The target is a DUF4348 domain-containing protein from Flavobacterium, and the sequence used here may be just one domain of it. The binder, a 117-residue nanobody (VHH), sits on a site made mostly of strands and loops that includes the end of the target chain.

Target sequence: MKKYFLMFFVLIASLSSASYAQNTKTTVEDFNIFFDKFNSDSKFQVSRVIFPLKYQVNNEDFELTDYTMSKDKYKVLTLNRKSDEKYLKRTLSIKKHKATLQQRGLDNGIYVDYIFELKDNKWFLKTWIDQST

Starting nanobody: QVQLVESGGGLVQAGGSLRLSCAASGINLKKYFMAWYRQDPGKQRALVARIGRKGRTFYDDSVKGRFTISRDNAKNTVHLQMNSLKPEDTAVYYCNAIYRSTRERYWGQGTQVTVSS

Predicted starting complex, target first:
């Protein structure tokens, strides 16, 4: 199986730049730095979820069914736990305005896409699509 | 006693086709989600294709357009039609039955597929 791994950094707008006009611009948040904090700080995670959180789960016919979750019902996620790698493979795809974390089960039916969106130079969890069995 | 028995594997040249079959006994496949997984040497099994109880299919991106999963509930069988085979398709292929509400799972013994260049 070919491993898809593509990482784009938009951090070239480093604040160390000599361009004086860039001192007024917000630096685009690095996804990997965001993702580490997202998984380690529950208050930060909640502040970076788009509520009401819309997500999809397949039914018994593999048709995607829409669900919503209010902030008060949200359960904190940990999407970078190393011990889980015994049971799933993660593939991260970072594009200019969208990042997708794919989780694919090893010897099991896990099949989830977590979709992050860049809004106002900050990353947010927008949704996930759970097609697990 | 539940058994899933795969057949139809073998050696084929690149560009060729194989049809894998999975025959079940001891369960009624119409109640189960069915899947094909593959195991590369030294690795765990990863999803190739799955089919729901009413026939809706899903494919891993690596096989989409080349492989077709189907079920015949009357014969209690599931098939994987593998077209346009590539050397990277070489693996042991496993049939898998899942009762989603309880997450009960059954595996077959596997069948070897080898694609020569």
């Amino acid at each position: 199986m070919k491993k898809y791994f593509l990482m784009f950094f938009v951090l070239i707008a480093s604040l160390s730049s000599a361009s004086y006009a860039q001192n007024t611009k917000t630096t685009v948040e690095d996804f990997n730095i965001f993702f580490d904090k997202f998984n380690s700080d529950s208050k930060f995670q909640v502040s970076r979820v788009i509520f009401p959180l819309k997500y999809q789960v397949n039914n018994e016919d593999f048709e995607l069914t829409d669900y919503t979750m209010s902030k008060d019902k949200y359960k904190v996620l940990t999407l970078n736990r190393k011990s889980d790698e015994k049971y799933l493979k993660r593939t991260l795809s970072i594009k200019k305005h969208k990042a997708t974390l794919q989780q694919r089960g090893l010897d099991n039916g896990i099949y989830v896409d977590y979709i992050f969106e860049l809004k106002d130079n900050k990353w947010f969890l927008k949704t996930w699509i759970d097609q697990s069995t | 006693q539940v058994q899933l028995v795969e057949s139809g594997g073998g050696l084929v040249q690149a560009g060729g086709s194989l049809r894998l079959s999975c025959a079940a006994s001891g369960i009624n496949l119409k109640k189960y989600f069915m899947a094909w997984y593959r195991q590369d040497p030294g690795k765990q099994r990863a999803l190739v294709a799955r089919i729901g109880r009413k026939g809706r299919t899903f494919y891993d991106d690596s096989v989409k357009g080349r492989f077709t999963i189907s079920r015949d509930n009357a014969k209690n069988t599931v098939h994987l039609q593998m077209n346009s085979l590539k050397p990277e398709d070489t693996a042991v292929y496993y049939c898998n039955a899942i009762y989603r509400s309880t997450r009960e799972r059954y595996w077959g013994q596997g069948t070897q597929v080898t694609v020569s260049s």

Every structure and effect on binding here is a prediction model's presumably reasonable guess, and none is a measurement.

In the starting model, the nanobody's framework residues Y37, Q44, R45 and W107 gather around the target's loop at D107 and N108, while L47 rests on target Y111. The nanobody's variable loops, the CDRs, supply the rest. CDR1 and CDR2 face the target's E60, D61, F62 and E63, an acidic stretch with an aromatic ring in its midst. CDR2 also reaches target Y111, Q131 and T133, and CDR3 arginines hydrogen-bond to the target backbone at N58, N59 and T133. Each step changes the nanobody and is compared with the baseline, the best design so far.

Step 1 combines I51K, R53N and K54M in CDR2 with R100F in CDR3, and it likely loses heavily to the baseline on predicted binding. The changes remove the salt bridges from R53 and K54 to target E60 and D61, along with R100's hydrogen bonds to target N58 and N59. I51 only grazes target F62. The variant cannot be placed reliably, so lost attraction to the acidic stretch is only a plausible cause.

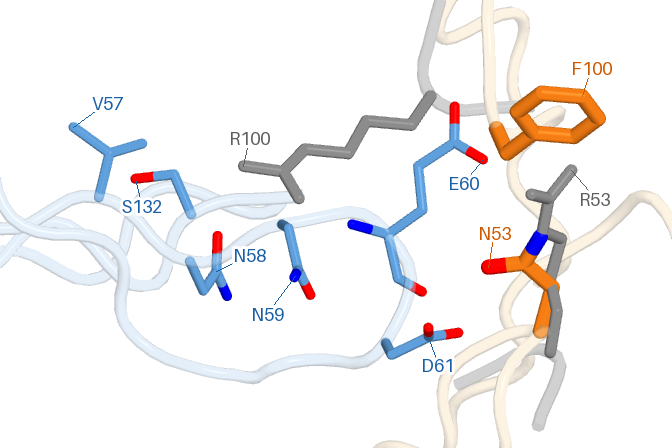
R100F and R53N are laid onto the earlier design's pose near target N58, N59, E60 and D61, with old side chains gray, new ones orange and target residues blue. These views use one predicted model apiece and draw its polar contacts as dashes; only those that persist from model to model count as bonds in the text.

For step 2, R105T in CDR3, the expected affinity shows no real departure from the baseline. Arginine hydrogen-bonds to the backbone of target T133, whereas the shorter threonine makes no lasting contact. Either that bond matters little, or new contacts from nanobody D60 to target R104 and Y111 make up for it.

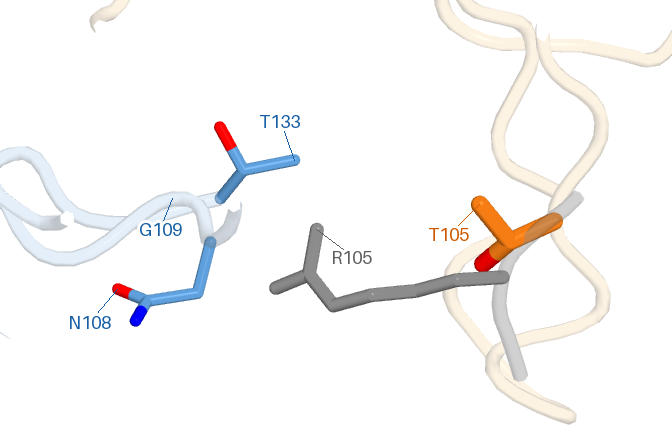
R105T is shown with target N108, G109 and T133.

The step 3 variant, with F33H in CDR1, R53H and R56V in CDR2, and R100Y, has a modelled affinity similar to the baseline's. H33 keeps a ring against target F62 and bonds to the backbone of target E60, while H53 trades a salt bridge for a hydrogen bond to target D61. V56 loses the salt bridge to target E63, and Y100 merely brushes target E60. Gains and losses may cancel.

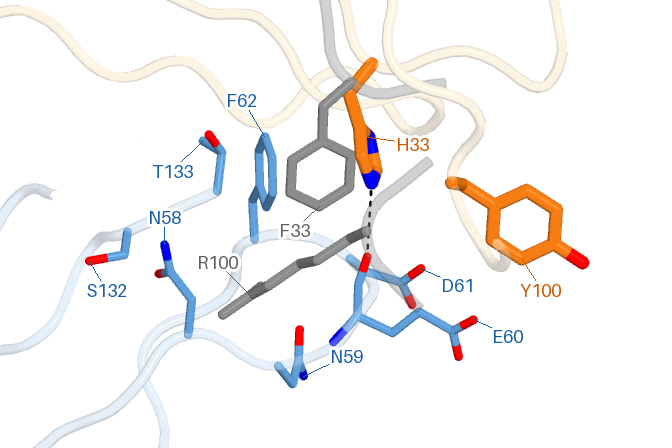
F33H and R100Y appear beside target N58, N59, E60 and F62.

Against the baseline, step 4's K54S, F58V and Y59F in CDR2, with R103L in CDR3, are predicted to lose badly on binding. They remove K54's salt bridge to target D61, the F58 ring that lies on target Y111, and R103's bond to the backbone of target T133. Y59 has no stable contact to lose. No trustworthy pose emerges, and the blame cannot be divided.

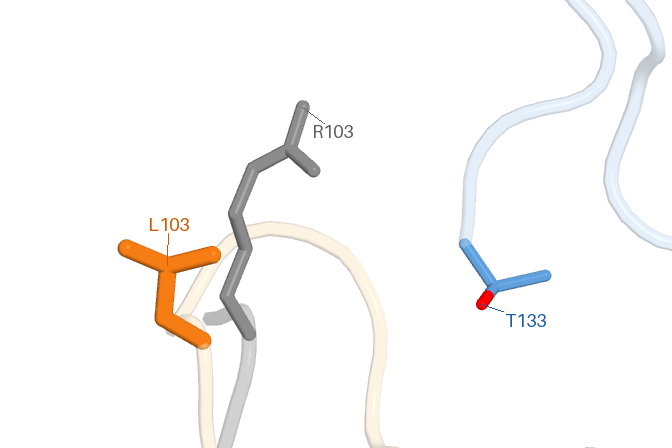
R103L is laid onto the earlier design's pose beside target T133.

Step 5 makes F33D, R50S, R100E and R103I, and the computed affinity declines steeply. In the baseline, F33 and CDR2's R50 both press against target F62 and T133, while R100 and R103 bond to the target backbone. The variant's placement is uncertain, but removing three arginines and adding two acids plausibly suits an acidic surface poorly.

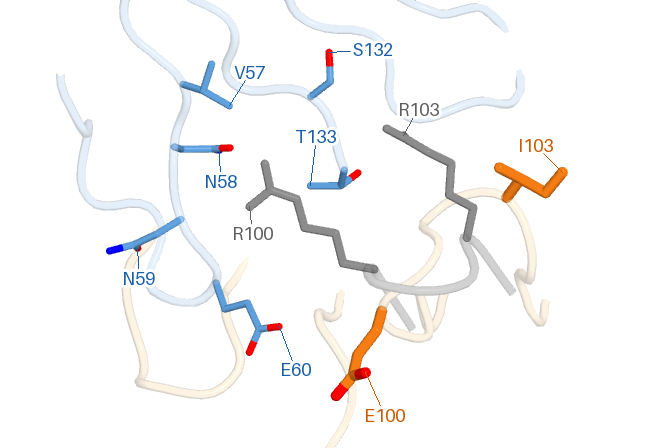
R100E and R103I are laid onto the earlier design's pose near target N58, E60 and T133.

With R100D alone, step 6 has a predicted affinity close to the baseline's. Aspartate gives up the hydrogen bonds to target N58 and N59 and finds no steady partner. An acid here is therefore tolerated, and is unlikely to explain the previous result by itself.

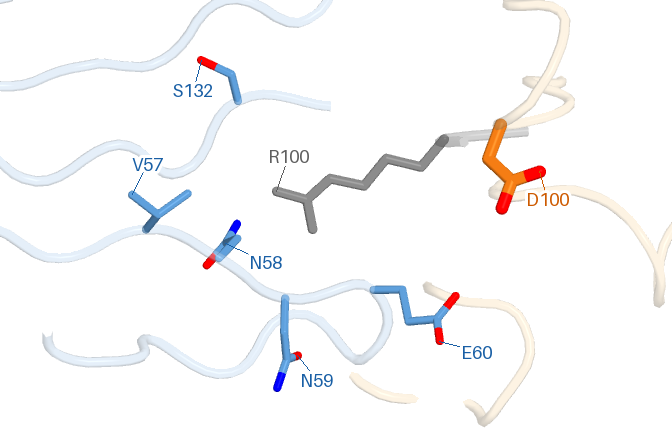
R100D is shown with target N58, N59 and E60.

Step 7, G52V in CDR2, likely ties with the baseline on modelled binding. Glycine hardly reaches the target, while valine settles against target F62. The added nonpolar contact may be offset nearby, where nanobody F33 stops leaning on target E60, and K54 on target D61.

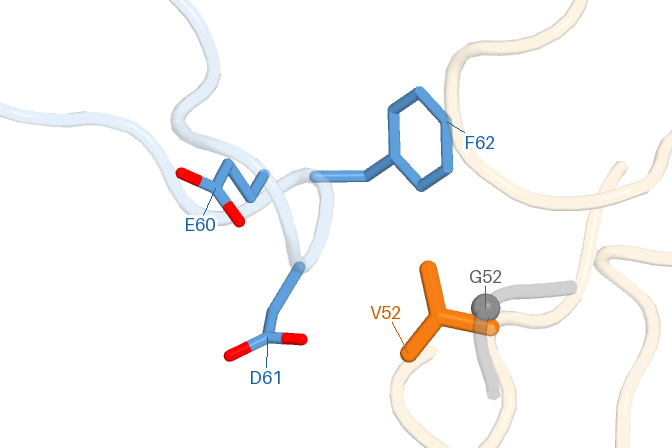
G52V appears beside target E60, D61 and F62.

For step 8, F33G, the expected affinity declines from the baseline. Phenylalanine lies against target E60, F62 and T133, but glycine has no side chain and only skims F62. Nanobody R56 also loses its packing against target D61 and F62. Position 33 seems to need some bulk to fill this space.

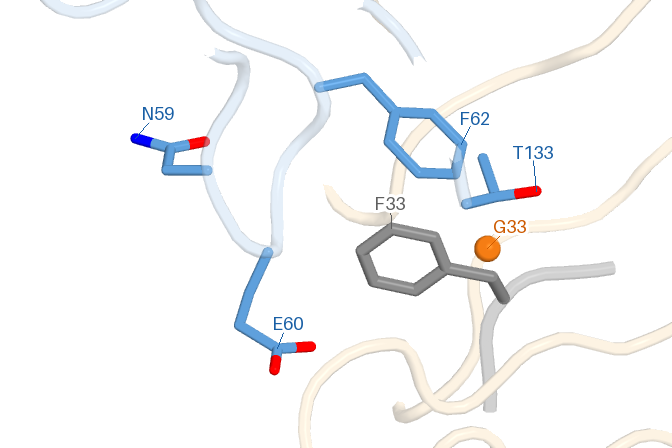
F33G is shown with target E60, F62 and T133.

The step 9 variant, R105N, is similar to the baseline in computed affinity. Like threonine before it, asparagine drops the bond to the backbone of target T133 and makes no stable contact of its own. Two ties suggest that this arginine is dispensable.

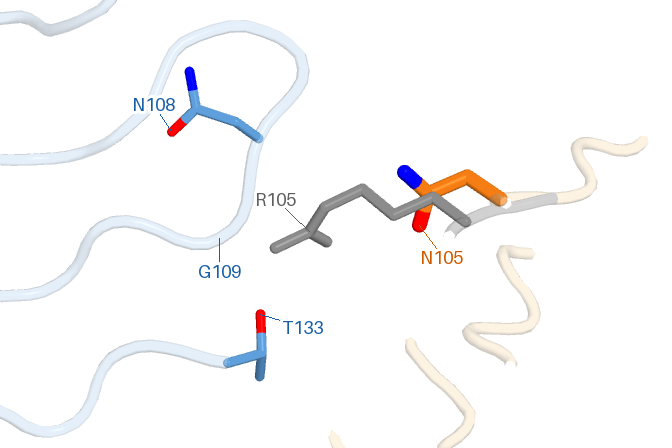
R105N appears near target N108, G109 and T133.

Against the baseline, step 10's R53M is predicted to lose on binding. Methionine is long but uncharged, so the salt bridge to target E60 gives way to glancing contact with target E60 and D61. Since histidine is tolerated within step 3, the position may want a polar partner for these acids, though not necessarily arginine.

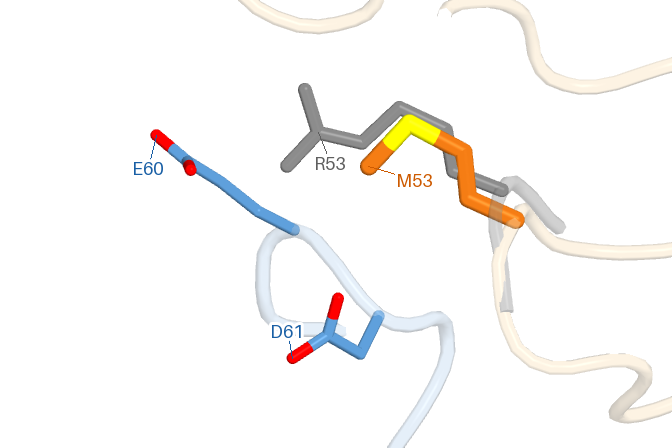
R53M is shown with target E60 and D61.

Step 11 makes G52D, and the modelled affinity improves on the baseline. The contacts do not explain why. Aspartate only grazes target D61, and nanobody R53 loses its salt bridge to target E60. Nanobody D60 gains a hydrogen bond to target Y111, but that bond also appears in several ties. G52D is carried forward as the new baseline.

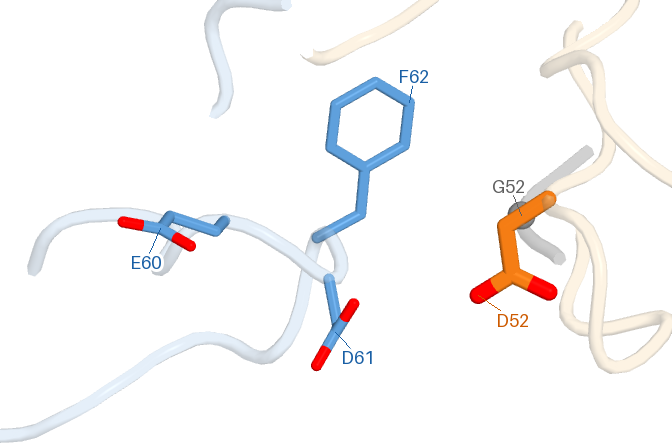
G52D appears beside target E60, D61 and F62.

The step 12 variant, with F33I, D52A, R56K and R100K, has a higher predicted affinity than that baseline. I33 nestles against target E60 and F62, and A52 fits against target D61 and F62, where aspartate hardly makes contact. K56 exchanges arginine's salt bridge to target E63 for packing and a backbone hydrogen bond at target F62. K100 rests on target E60, whereas R100 pairs with target D61 in the baseline. Nanobody K54 also regains its salt bridge to target D61. A closer fit around the target's F62 ring may be responsible, but no single change can take the credit. All four enter the baseline.

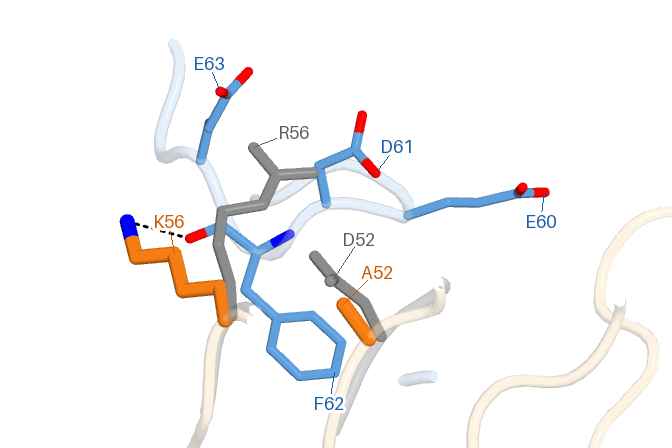
R56K and D52A are shown with target E60, D61, F62 and E63.

Step 13 combines I33L, A52F, K56H and R105F, and it likely loses by a wide margin on computed binding. L33 and F52 still touch target F62, H56 keeps the bond to its backbone, and F105 lets go of target T133. However, nanobody R50 and F58 both come away from target F62. A bulky ring at position 52 may crowd them out, though that change is not tested alone.

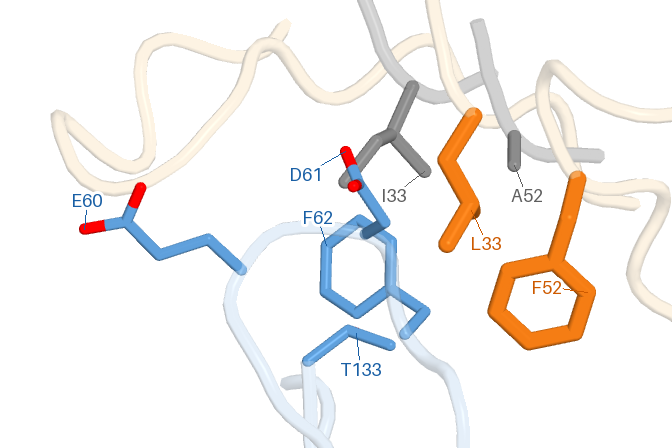
A52F and I33L appear beside target E60, D61, F62 and T133.

For step 14, I51V, T57V and F58W in CDR2 with S101R in CDR3, the expected affinity falls far below the baseline. Positions 51 and 57 have little contact before or after, and R101's backbone bonds to target E60. F58 spans target F62, Y111 and Q131, whereas W58 engages only Y111, adding a hydrogen bond. In the framework, Y37 loses its hold on target N108, and Q44 its bond to target D107. Perhaps the larger ring shifts the whole nanobody, but the other changes could contribute.

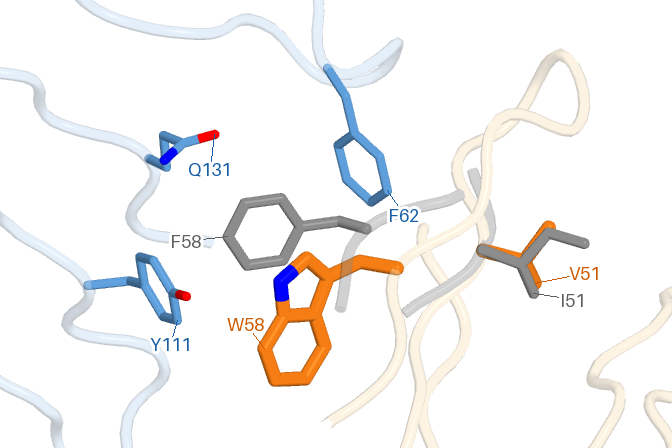
F58W and I51V are shown with target F62, Y111 and Q131.

The step 15 variant, with R50I, R53Q, K54H and S101P, has a lower modelled affinity than the baseline. I50 still lies against target F62 and T133 but cannot make arginine's hydrogen bonds to target Q131 and T133. Q53 and H54 give up the salt bridges to target E60 and D61, although H54 bonds to the latter's backbone. P101 has no lasting contact. Stripping positive charge from CDR2 is a reasonable explanation, as is the loss of packing by I33 and A52 against target F62.

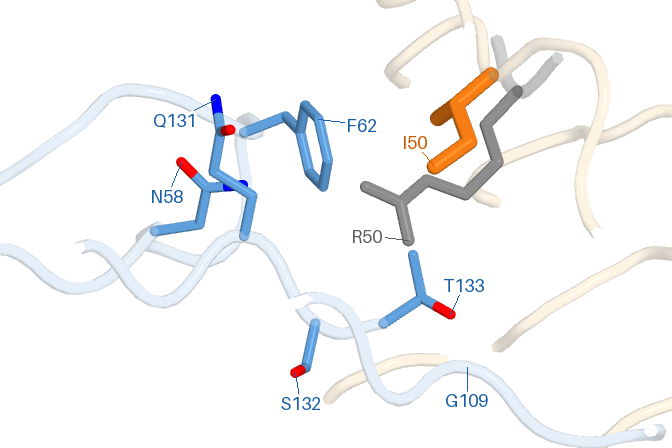
R50I appears among target F62, Q131, S132 and T133.

Against the baseline, step 16's K54Y is predicted to lose heavily on binding. Tyrosine still touches target D61 but cannot form lysine's salt bridge, and nanobody K56 and F58 lose contacts with target F62. This isolated change suggests that charge matters more than packing here, which fits the declines in every earlier variant that replaces K54.

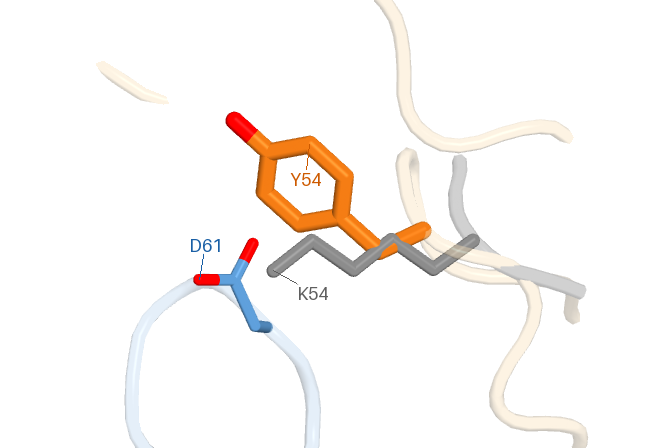
K54Y is shown with target D61.

Step 17 makes F58Q, and the computed affinity improves on the baseline. Glutamine stays against target F62 and hydrogen-bonds to target Q131, which phenylalanine can only lean on. It leaves target Y111, where nanobody R50 now packs at the expense of target T133, and nanobody R53 gains a backbone bond to target E60. A slimmer, polar side chain appears to suit this partly polar spot. F58Q joins the baseline.

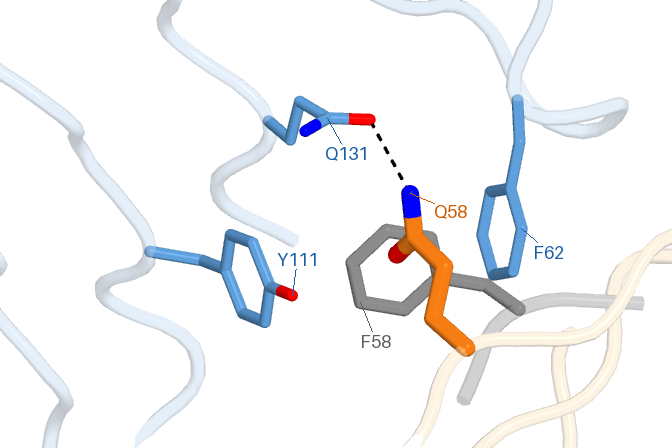
F58Q appears beside target F62, Y111 and Q131.

The step 18 variant, I98A in CDR3, has a predicted affinity similar to the baseline's. Alanine touches target T133 just as isoleucine does, so the extra bulk seems to add little. The baseline keeps I98.

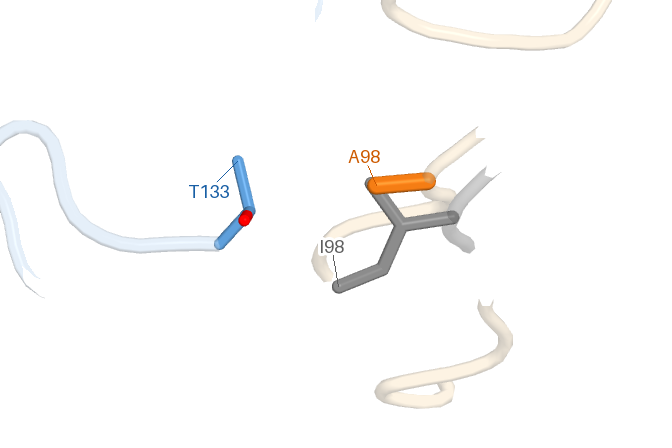
I98A is shown with target T133.

The best design overall is the one from step 17. It differs from the start by F33I, G52A, R56K, F58Q and R100K, has a confidently modelled interface, and is predicted to bind far better than the starting nanobody.

Final nanobody: QVQLVESGGGLVQAGGSLRLSCAASGINLKKYIMAWYRQDPGKQRALVARIARKGKTQYDDSVKGRFTISRDNAKNTVHLQMNSLKPEDTAVYYCNAIYKSTRERYWGQGTQVTVSS

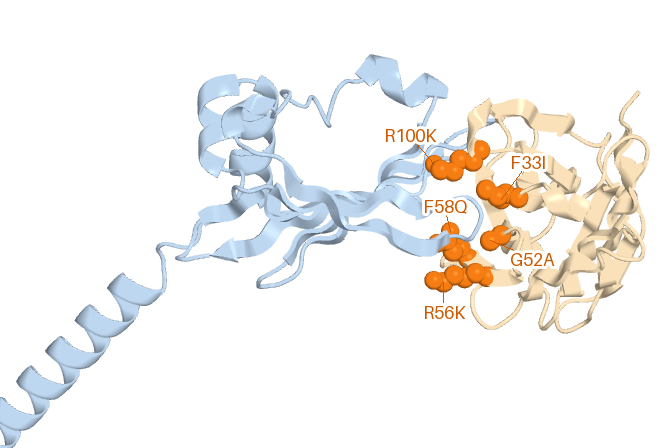
The whole final complex has the target in pale blue and the nanobody in pale orange, with side chains that differ from the start as orange spheres.

The predictions favor a binder that holds two parts of this target together. Framework residues Y37, Q44, R45 and W107 grip the target's D107 and N108 through hydrogen bonds, packing and a salt bridge, with L47 on target Y111. These positions are never varied, so their importance is inferred from contacts. Around target F62, the favored combination is a substantial side chain such as isoleucine at nanobody position 33, a small one such as alanine at 52, lysine at 56, and glutamine at 58 to reach target Q131, with R50 retained. Facing target E60 and D61, the predictions favor arginine or perhaps another polar residue at 53, and especially lysine at 54. CDR3 is more forgiving, with single changes at 98, 100 and 105 making little difference.

The clearest things to avoid, on these predictions, are emptying position 33 and swapping the charges at 53 or 54 for largely nonpolar side chains. Large rings at 52, tryptophan at 58 and losing R50 also look unfavorable, although that evidence comes only from combined changes.